Nanobody design against a thiol-disulfide isomerase/thioredoxin

The target is a thiol-disulfide isomerase/thioredoxin from Weeksellaceae.

Target sequence: MKKIILGVAVLVFAISCKKENKTIDATPELVENTAPEIENSTESNNLPEFSTEKMADYLADKKNDTLYVTNFFATWCGPCMQEIPHFIAKKKELKDQPVKFTFVSIDEKKDWGTKVVDFAAKNDLAKNIVLLDGQNLDEAFFKNNFQTWDGSGIPFTIIKKGNKREEIFGFTSEETLNQRINILQK

Starting nanobody, numbered sequentially along the chain: EVQLVESGGGLVQPGGSLRLSCTTSTSVLSLSTVGWYRQAPGKQRELVASIRFYGRKTYADSMKGRFTISRDNARNTVFLEMNNLTTEDTAVYYCNARLLTRSGTLVDYWGQGTQVTVSS

The two are predicted to dock like this:
Amino acid sequence: MKKIILGVAVLVFAISCKKENKTIDATPELVENTAPEIENSTESNNLPEFSTEKMADYLADKKNDTLYVTNFFATWCGPCMQEIPHFIAKKKELKDQPVKFTFVSIDEKKDWGTKVVDFAAKNDLAKNIVLLDGQNLDEAFFKNNFQTWDGSGIPFTIIKKGNKREEIFGFTSEETLNQRINILQK
Amino acid sequence: EVQLVESGGGLVQPGGSLRLSCTTSTSVLSLSTVGWYRQAPGKQRELVASIRFYGRKTYADSMKGRFTISRDNARNTVFLEMNNLTTEDTAVYYCNARLLTRSGTLVDYWGQGTQVTVSS
């Protein structure tokens, strides 16, 4: 898959997320450790914004047993809206295990305080959503943080534990989400 | 299927300006990339500028500074503002959109093109 070059270059956009990679690591600790609590404090109507550097640090590995599920979405993205209930259900199922779910909104800034905040409230995700300004993303960000994703579309999901990872382009069925989490939890 | 309709081409004097429009049949935000290509007589089609769904803009090196891509999300329209035109900018300008399918494959859609002619 990661070697299926031409079709894979297209599919690397696409589904195929079988790939060898370096990516590593995202960490809630980095968010909590490097950001003043002001951004992560109890402002229920304000979601934290990550710089691209903070996002990269969040995606980098930590040496712990936590499984990190990071989903990149936007409120206007139909397939994103169809798959997020699968992630919410899985988050509820795994609530007592060392698993962290993070949903990264790439909505435009003008929608952060309205559409994204409303989405977060409706789905009880206010503590799981971070905001990322897509205008600051570039080829280096994608190349440095993902094996198979160059930012050609959403949804995109990366699941990491230690130095292992699974990347999923496009819509993620409940079955696929379960399988990829299971692979990494073994 | 995504349909793309270009407008705004025409005849202009050297040093002049034109604004091209591309209206998309689907939400411009649901398309991975919308952009402009051009093809001059006897040459290959080349990228002019594009905008990704997350807002990042890319310009071919020769266009940077003279051409500006922008979008109006409410009208599902992407614009190319072209300034300081020279005869070397004479070409058919095509709107292109890329859509990420559910299977994860990118599919290209093209408009019919709009002629830009820079001549005294």

Every structure and outcome here is a model's prediction, and none comes from an experiment.

Round 1 makes the replacements S30R, F53Y, R98K and L100P in the starting nanobody, and the modelled interface improves greatly. In CDR2, F53 lies against target W76, I106, S152, G153 and I154. Tyrosine keeps these contacts and adds a hydrogen bond to the backbone of target G151, plausibly through its hydroxyl. Binder positions 30 and 98 make no lasting contact, and 100 only grazes the target. Y53 is thus the likeliest contributor, although it is not tested alone. This design becomes the reference.

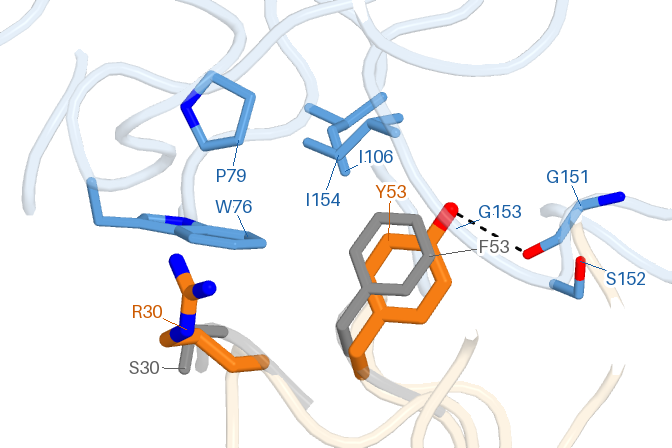
F53Y and S30R with target W76, I106 and G151 to I154, showing old side chains in gray, new ones in orange and target residues in blue. The close-ups each come from a single predicted structure, whose polar contacts are dashed; a bond that most other predictions lack is treated as absent in the text.

Round 2 tries Y53T and G104E, and the modelled interaction gets much weaker. The variant cannot be placed reliably, so we can reason only from the old contacts. Threonine is probably too short to cover the tyrosine's patch, while glutamate adds bulk and charge where CDR3 passes target S152 and F169. The reference stands.

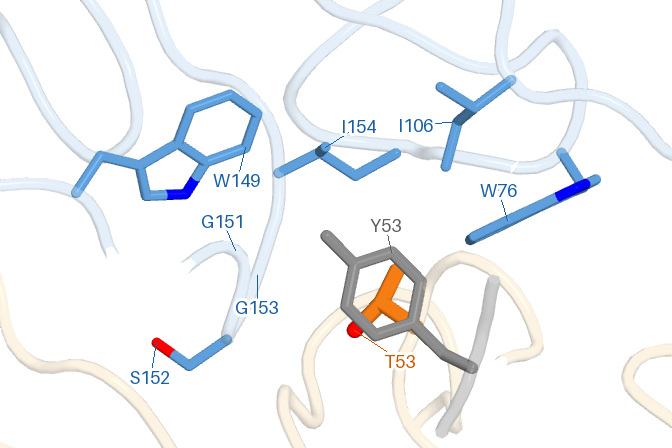
Y53T with target W76, I106 and G151 to I154.

With T33S and R56F, round 3 is expected to give a stronger binder. In the reference, R56 of CDR2 hydrogen-bonds to the backbone of target Q135. Phenylalanine instead rests against target L137 and D138, and binder Y54 gains contact with target G151. A nonpolar ring beside a leucine may be worth more than an exposed hydrogen bond. Binder position 33 stays out of contact, and both replacements are carried forward.

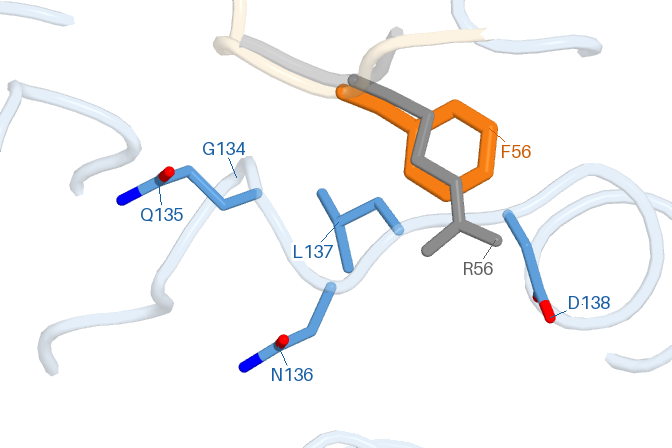
R56F with target G134 to D138.

Round 4 combines L29F, F56L, T101S and L106G, and the modelled interface deteriorates sharply, leaving no trustworthy binding position. Binder L29, in CDR1, had rested on target W76, where a larger ring may fit poorly. Leucine at 56 lacks the flat face that covered target L137 and D138. The two CDR3 residues had only marginal contacts. We cannot divide the blame, and none is kept.

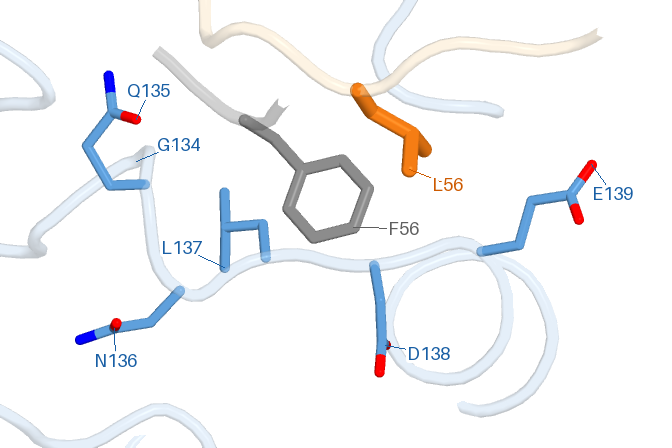
F56L with target G134 to E139.

Round 5 restores two starting residues through Y53F and F56R, and a much weaker binder is predicted. The nanobody shifts on the target. F53 still meets target W76 and I106, but loses the hydrogen bonds that Y53 now makes to the backbone of G151 and G153. R56 merely brushes target G134, L137 and D138. This supports the value of Y53 and F56 as a pair without separating them. The reference is unchanged.

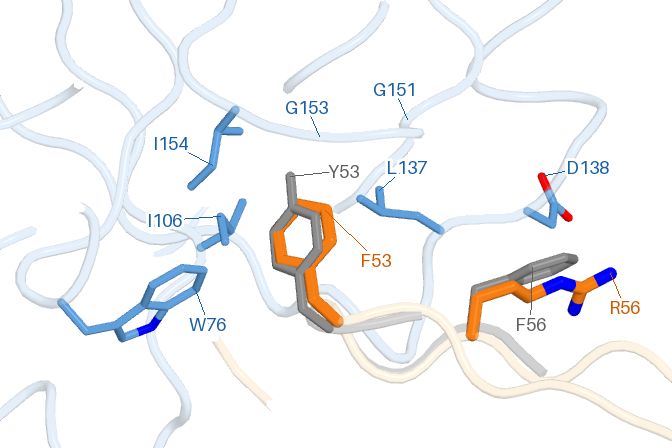
Y53F and F56R with target W76, I106, L137, D138, G151 and G153, the old binder laid onto the new pose.

In round 6, Y54V and G55Q make the modelled interaction far weaker, and the binding geometry becomes uncertain. Binder Y54 had lain against target G134, L137, F142 and G151, with a main-chain hydrogen bond to Q135. Valine is unlikely to span that surface. Glutamine at 55 may also crowd target G134 and Q135 or strain the CDR2 turn. Both are dropped.

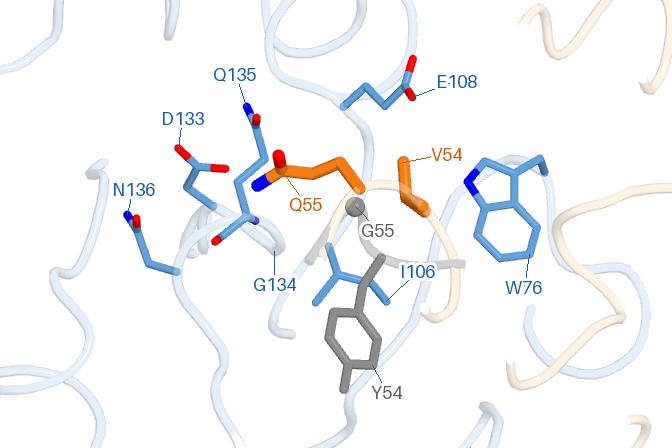
Y54V and G55Q with target I106, E108 and D133 to N136, the variant laid onto the earlier pose.

Round 7 introduces S32G and F56Q, and the modelled interface deteriorates markedly. In CDR1, S32 sits against target S152 and hydrogen-bonds to its backbone, whereas glycine hardly reaches it. Q56 trades the ring's packing for a hydrogen bond to the backbone of target L137, and the nanobody moves. The new bond apparently cannot offset the losses, so the reference stays.

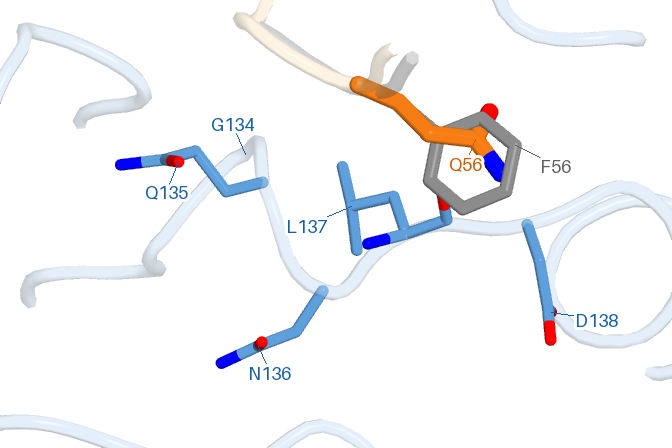
F56Q with target G134 to D138.

Round 8 brings R52Y and V107I, and the modelled interaction gets stronger. Neither binder position, in CDR2 and CDR3 respectively, holds a contact with the target before or after. The nanobody settles a little differently, but direct contacts do not explain the gain. This variant is the new reference.

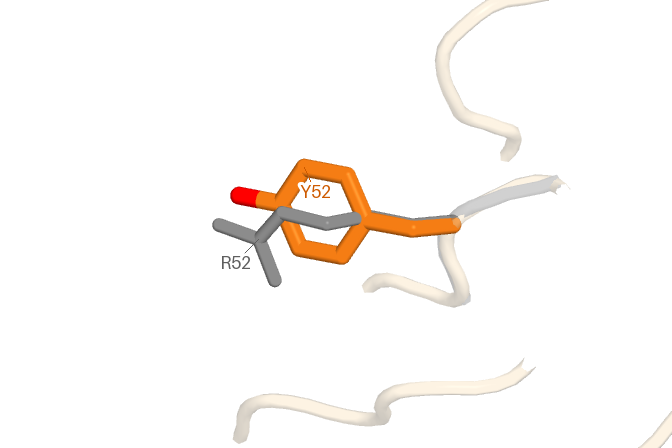
R52Y, with no target residue near enough to be drawn.

The replacements in round 9 are S32A, S33L, Y53W and F56R, and the result is expected to be a far weaker binder, with no dependable placement. Alanine removes the hydroxyl beside target S152. Tryptophan is aromatic, but it is larger than tyrosine and positions its polar group differently. Arginine replaces a ring that now covers target Q135 as well as L137 and D138. Any of these could matter, and all four replacements are discarded.

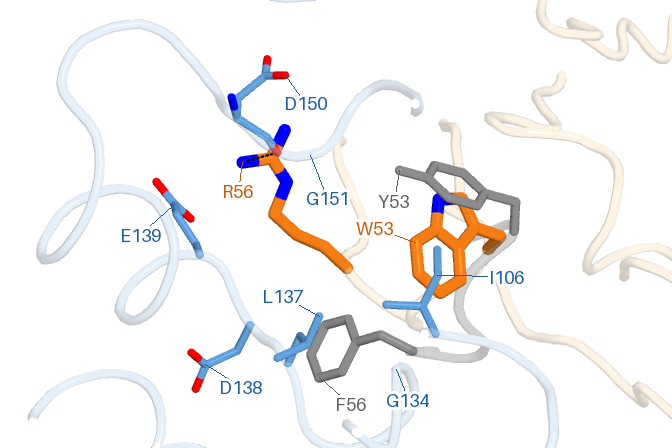
Y53W and F56R with target I106, G134, L137, D138, D150 and G151.

Round 10 applies Y53F and F56R to the current reference, and the modelled interface deteriorates substantially, as in round 5. The hydrogen bonds to target G151 and G153 vanish, and R56 only skims target G134 to D138. Binder Y54 also loses its packing on target G151, and a new contact between binder L106 and target S152 does not compensate. Y53 and F56 are retained.

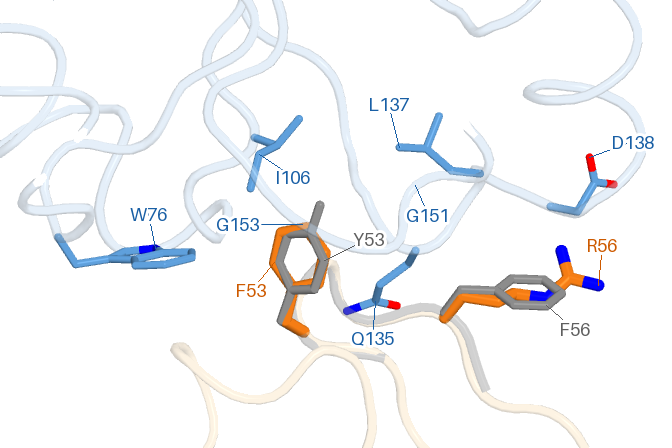
Y53F and F56R with target W76, I106, Q135, L137, D138, G151 and G153.

Round 11 tests Y53V, G55L, F56D and G104R, and the modelled interaction gets much weaker. No credible complex emerges to inspect. Two contacting rings are gone, and aspartate at 56 would put negative charge near target D138. Both glycines also acquire large side chains, including G104, whose backbone hydrogen-bonds to target S152 in the reference. Nothing is carried forward.

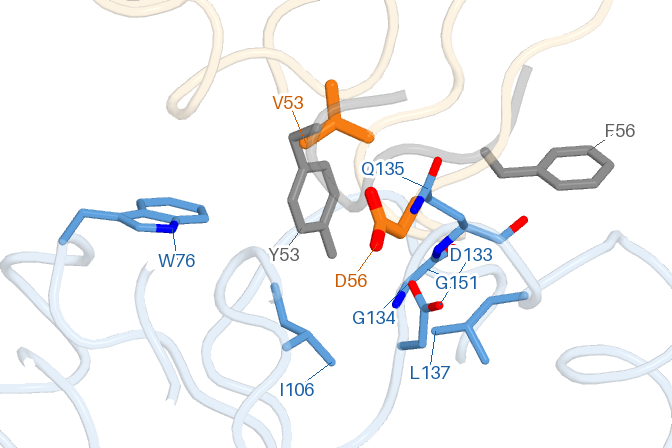
Y53V and F56D with target W76, I106, G134, Q135, L137 and G151, the variant laid onto the earlier pose.

For round 12 the replacements are Y54D and F56I, and the modelled interface deteriorates severely, with the nanobody's position unresolved. Aspartate would bring a charge to the nonpolar surface of target L137 and F142. Isoleucine keeps position 56 hydrophobic, but its branched shape may cover the target less well than a ring. The reference holds.

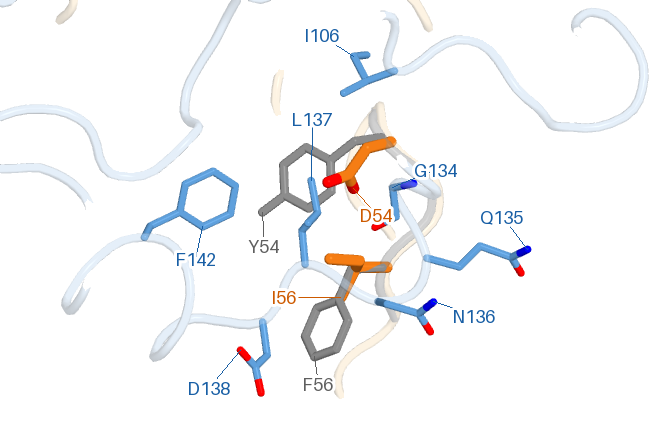
Y54D and F56I with target G134 to D138 and F142, the variant laid onto the earlier pose.

Round 13 makes S32V, Y54F, G104F and L106F, and a much weaker binder is expected. The model cannot settle on a complex. Binder positions 32, 104 and 106 all lie near target S152 and all grow, so crowding is plausible. Y54F removes only a hydroxyl, but its own effect cannot be read in this company. The variant is set aside.

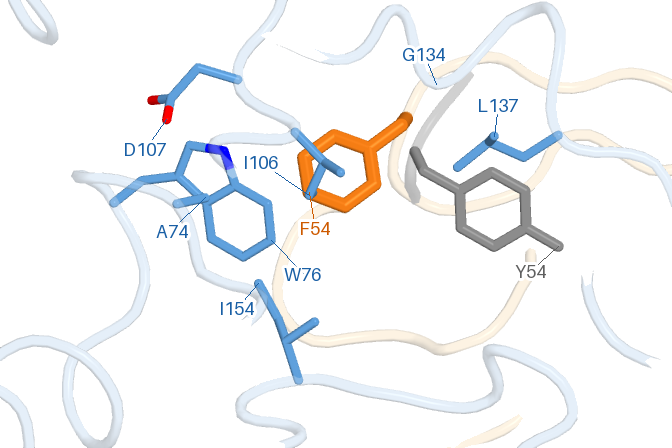
Y54F with target W76, I106, D107, G134 and L137, the variant laid onto the earlier pose.

In round 14, S32R, Y53H, Y54A and S103R leave the modelled interaction far weaker and its geometry in doubt. Histidine and alanine shrink the two tyrosines that supply much of the packing. Arginine at 32 is probably too long for the space beside target S152, while binder S103 had only grazed target F169. We keep the reference.

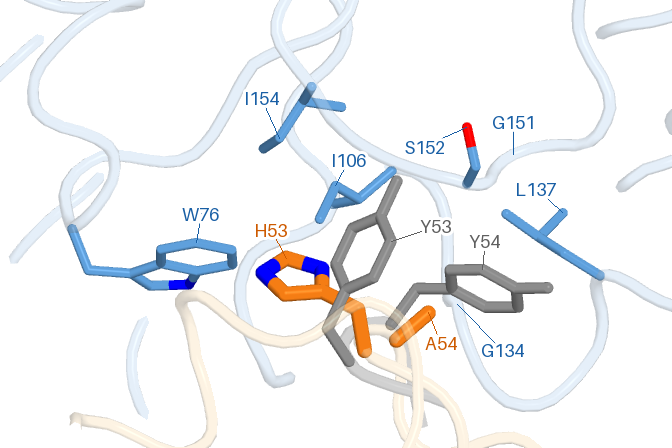
Y53H and Y54A with target W76, I106, G134, L137, G151 and I154, the variant laid onto the earlier pose.

Round 15 pairs F56S with R102Y, and the modelled interface deteriorates greatly. The nanobody shifts, and S56 hydrogen-bonds to the backbone of target L137 in place of the ring's packing. In CDR3, R102 had scarcely reached target F169, whereas Y102 lies against target P79 and F171 and hydrogen-bonds to Q82 and the F171 backbone. These new contacts seem not to repay the changes around CDR2, and neither replacement is kept.

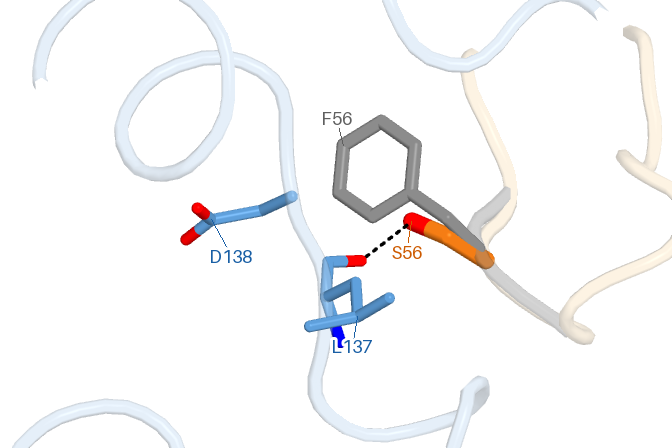
F56S with target L137 and D138, the old binder laid onto the new pose.

The best design is therefore that of round 8, carrying S30R, T33S, R52Y, F53Y, R56F, R98K, L100P and V107I. It is predicted to bind much more strongly than the starting nanobody, and its interface is modelled with confidence.

Final sequence: EVQLVESGGGLVQPGGSLRLSCTTSTSVLRLSSVGWYRQAPGKQRELVASIYYYGFKTYADSMKGRFTISRDNARNTVFLEMNNLTTEDTAVYYCNAKLPTRSGTLIDYWGQGTQVTVSS

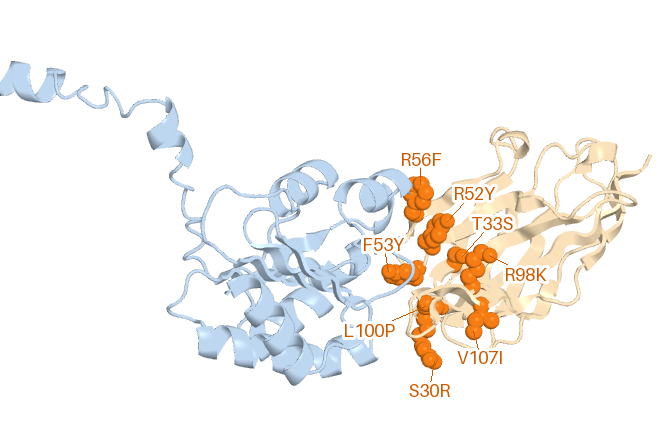
The final complex, with the target in pale blue, the binder in pale orange and side chains that differ from the start as orange spheres.

Against this target, the predictions favor three aromatic residues in CDR2. Binder Y53 covers target W76, I106 and the G151 to I154 loop while hydrogen-bonding to that loop's backbone. Y54 fills the surface formed by target G134, L137, F142 and G151, and F56 covers target Q135, L137 and D138. Around this core, they favor keeping binder L29 against target W76, a small hydroxyl-bearing S32 and a compact G104 beside target S152, and glycine at 55. In the framework, R71 forms a salt bridge and N73 a hydrogen bond with target E108, though neither is varied here.

The predictions disfavor designs that swap the CDR2 rings for aliphatic, small polar or charged side chains, lose the hydroxyl at 53, or add bulk near target S152. Since every round changes several residues, these preferences are inferences from combinations.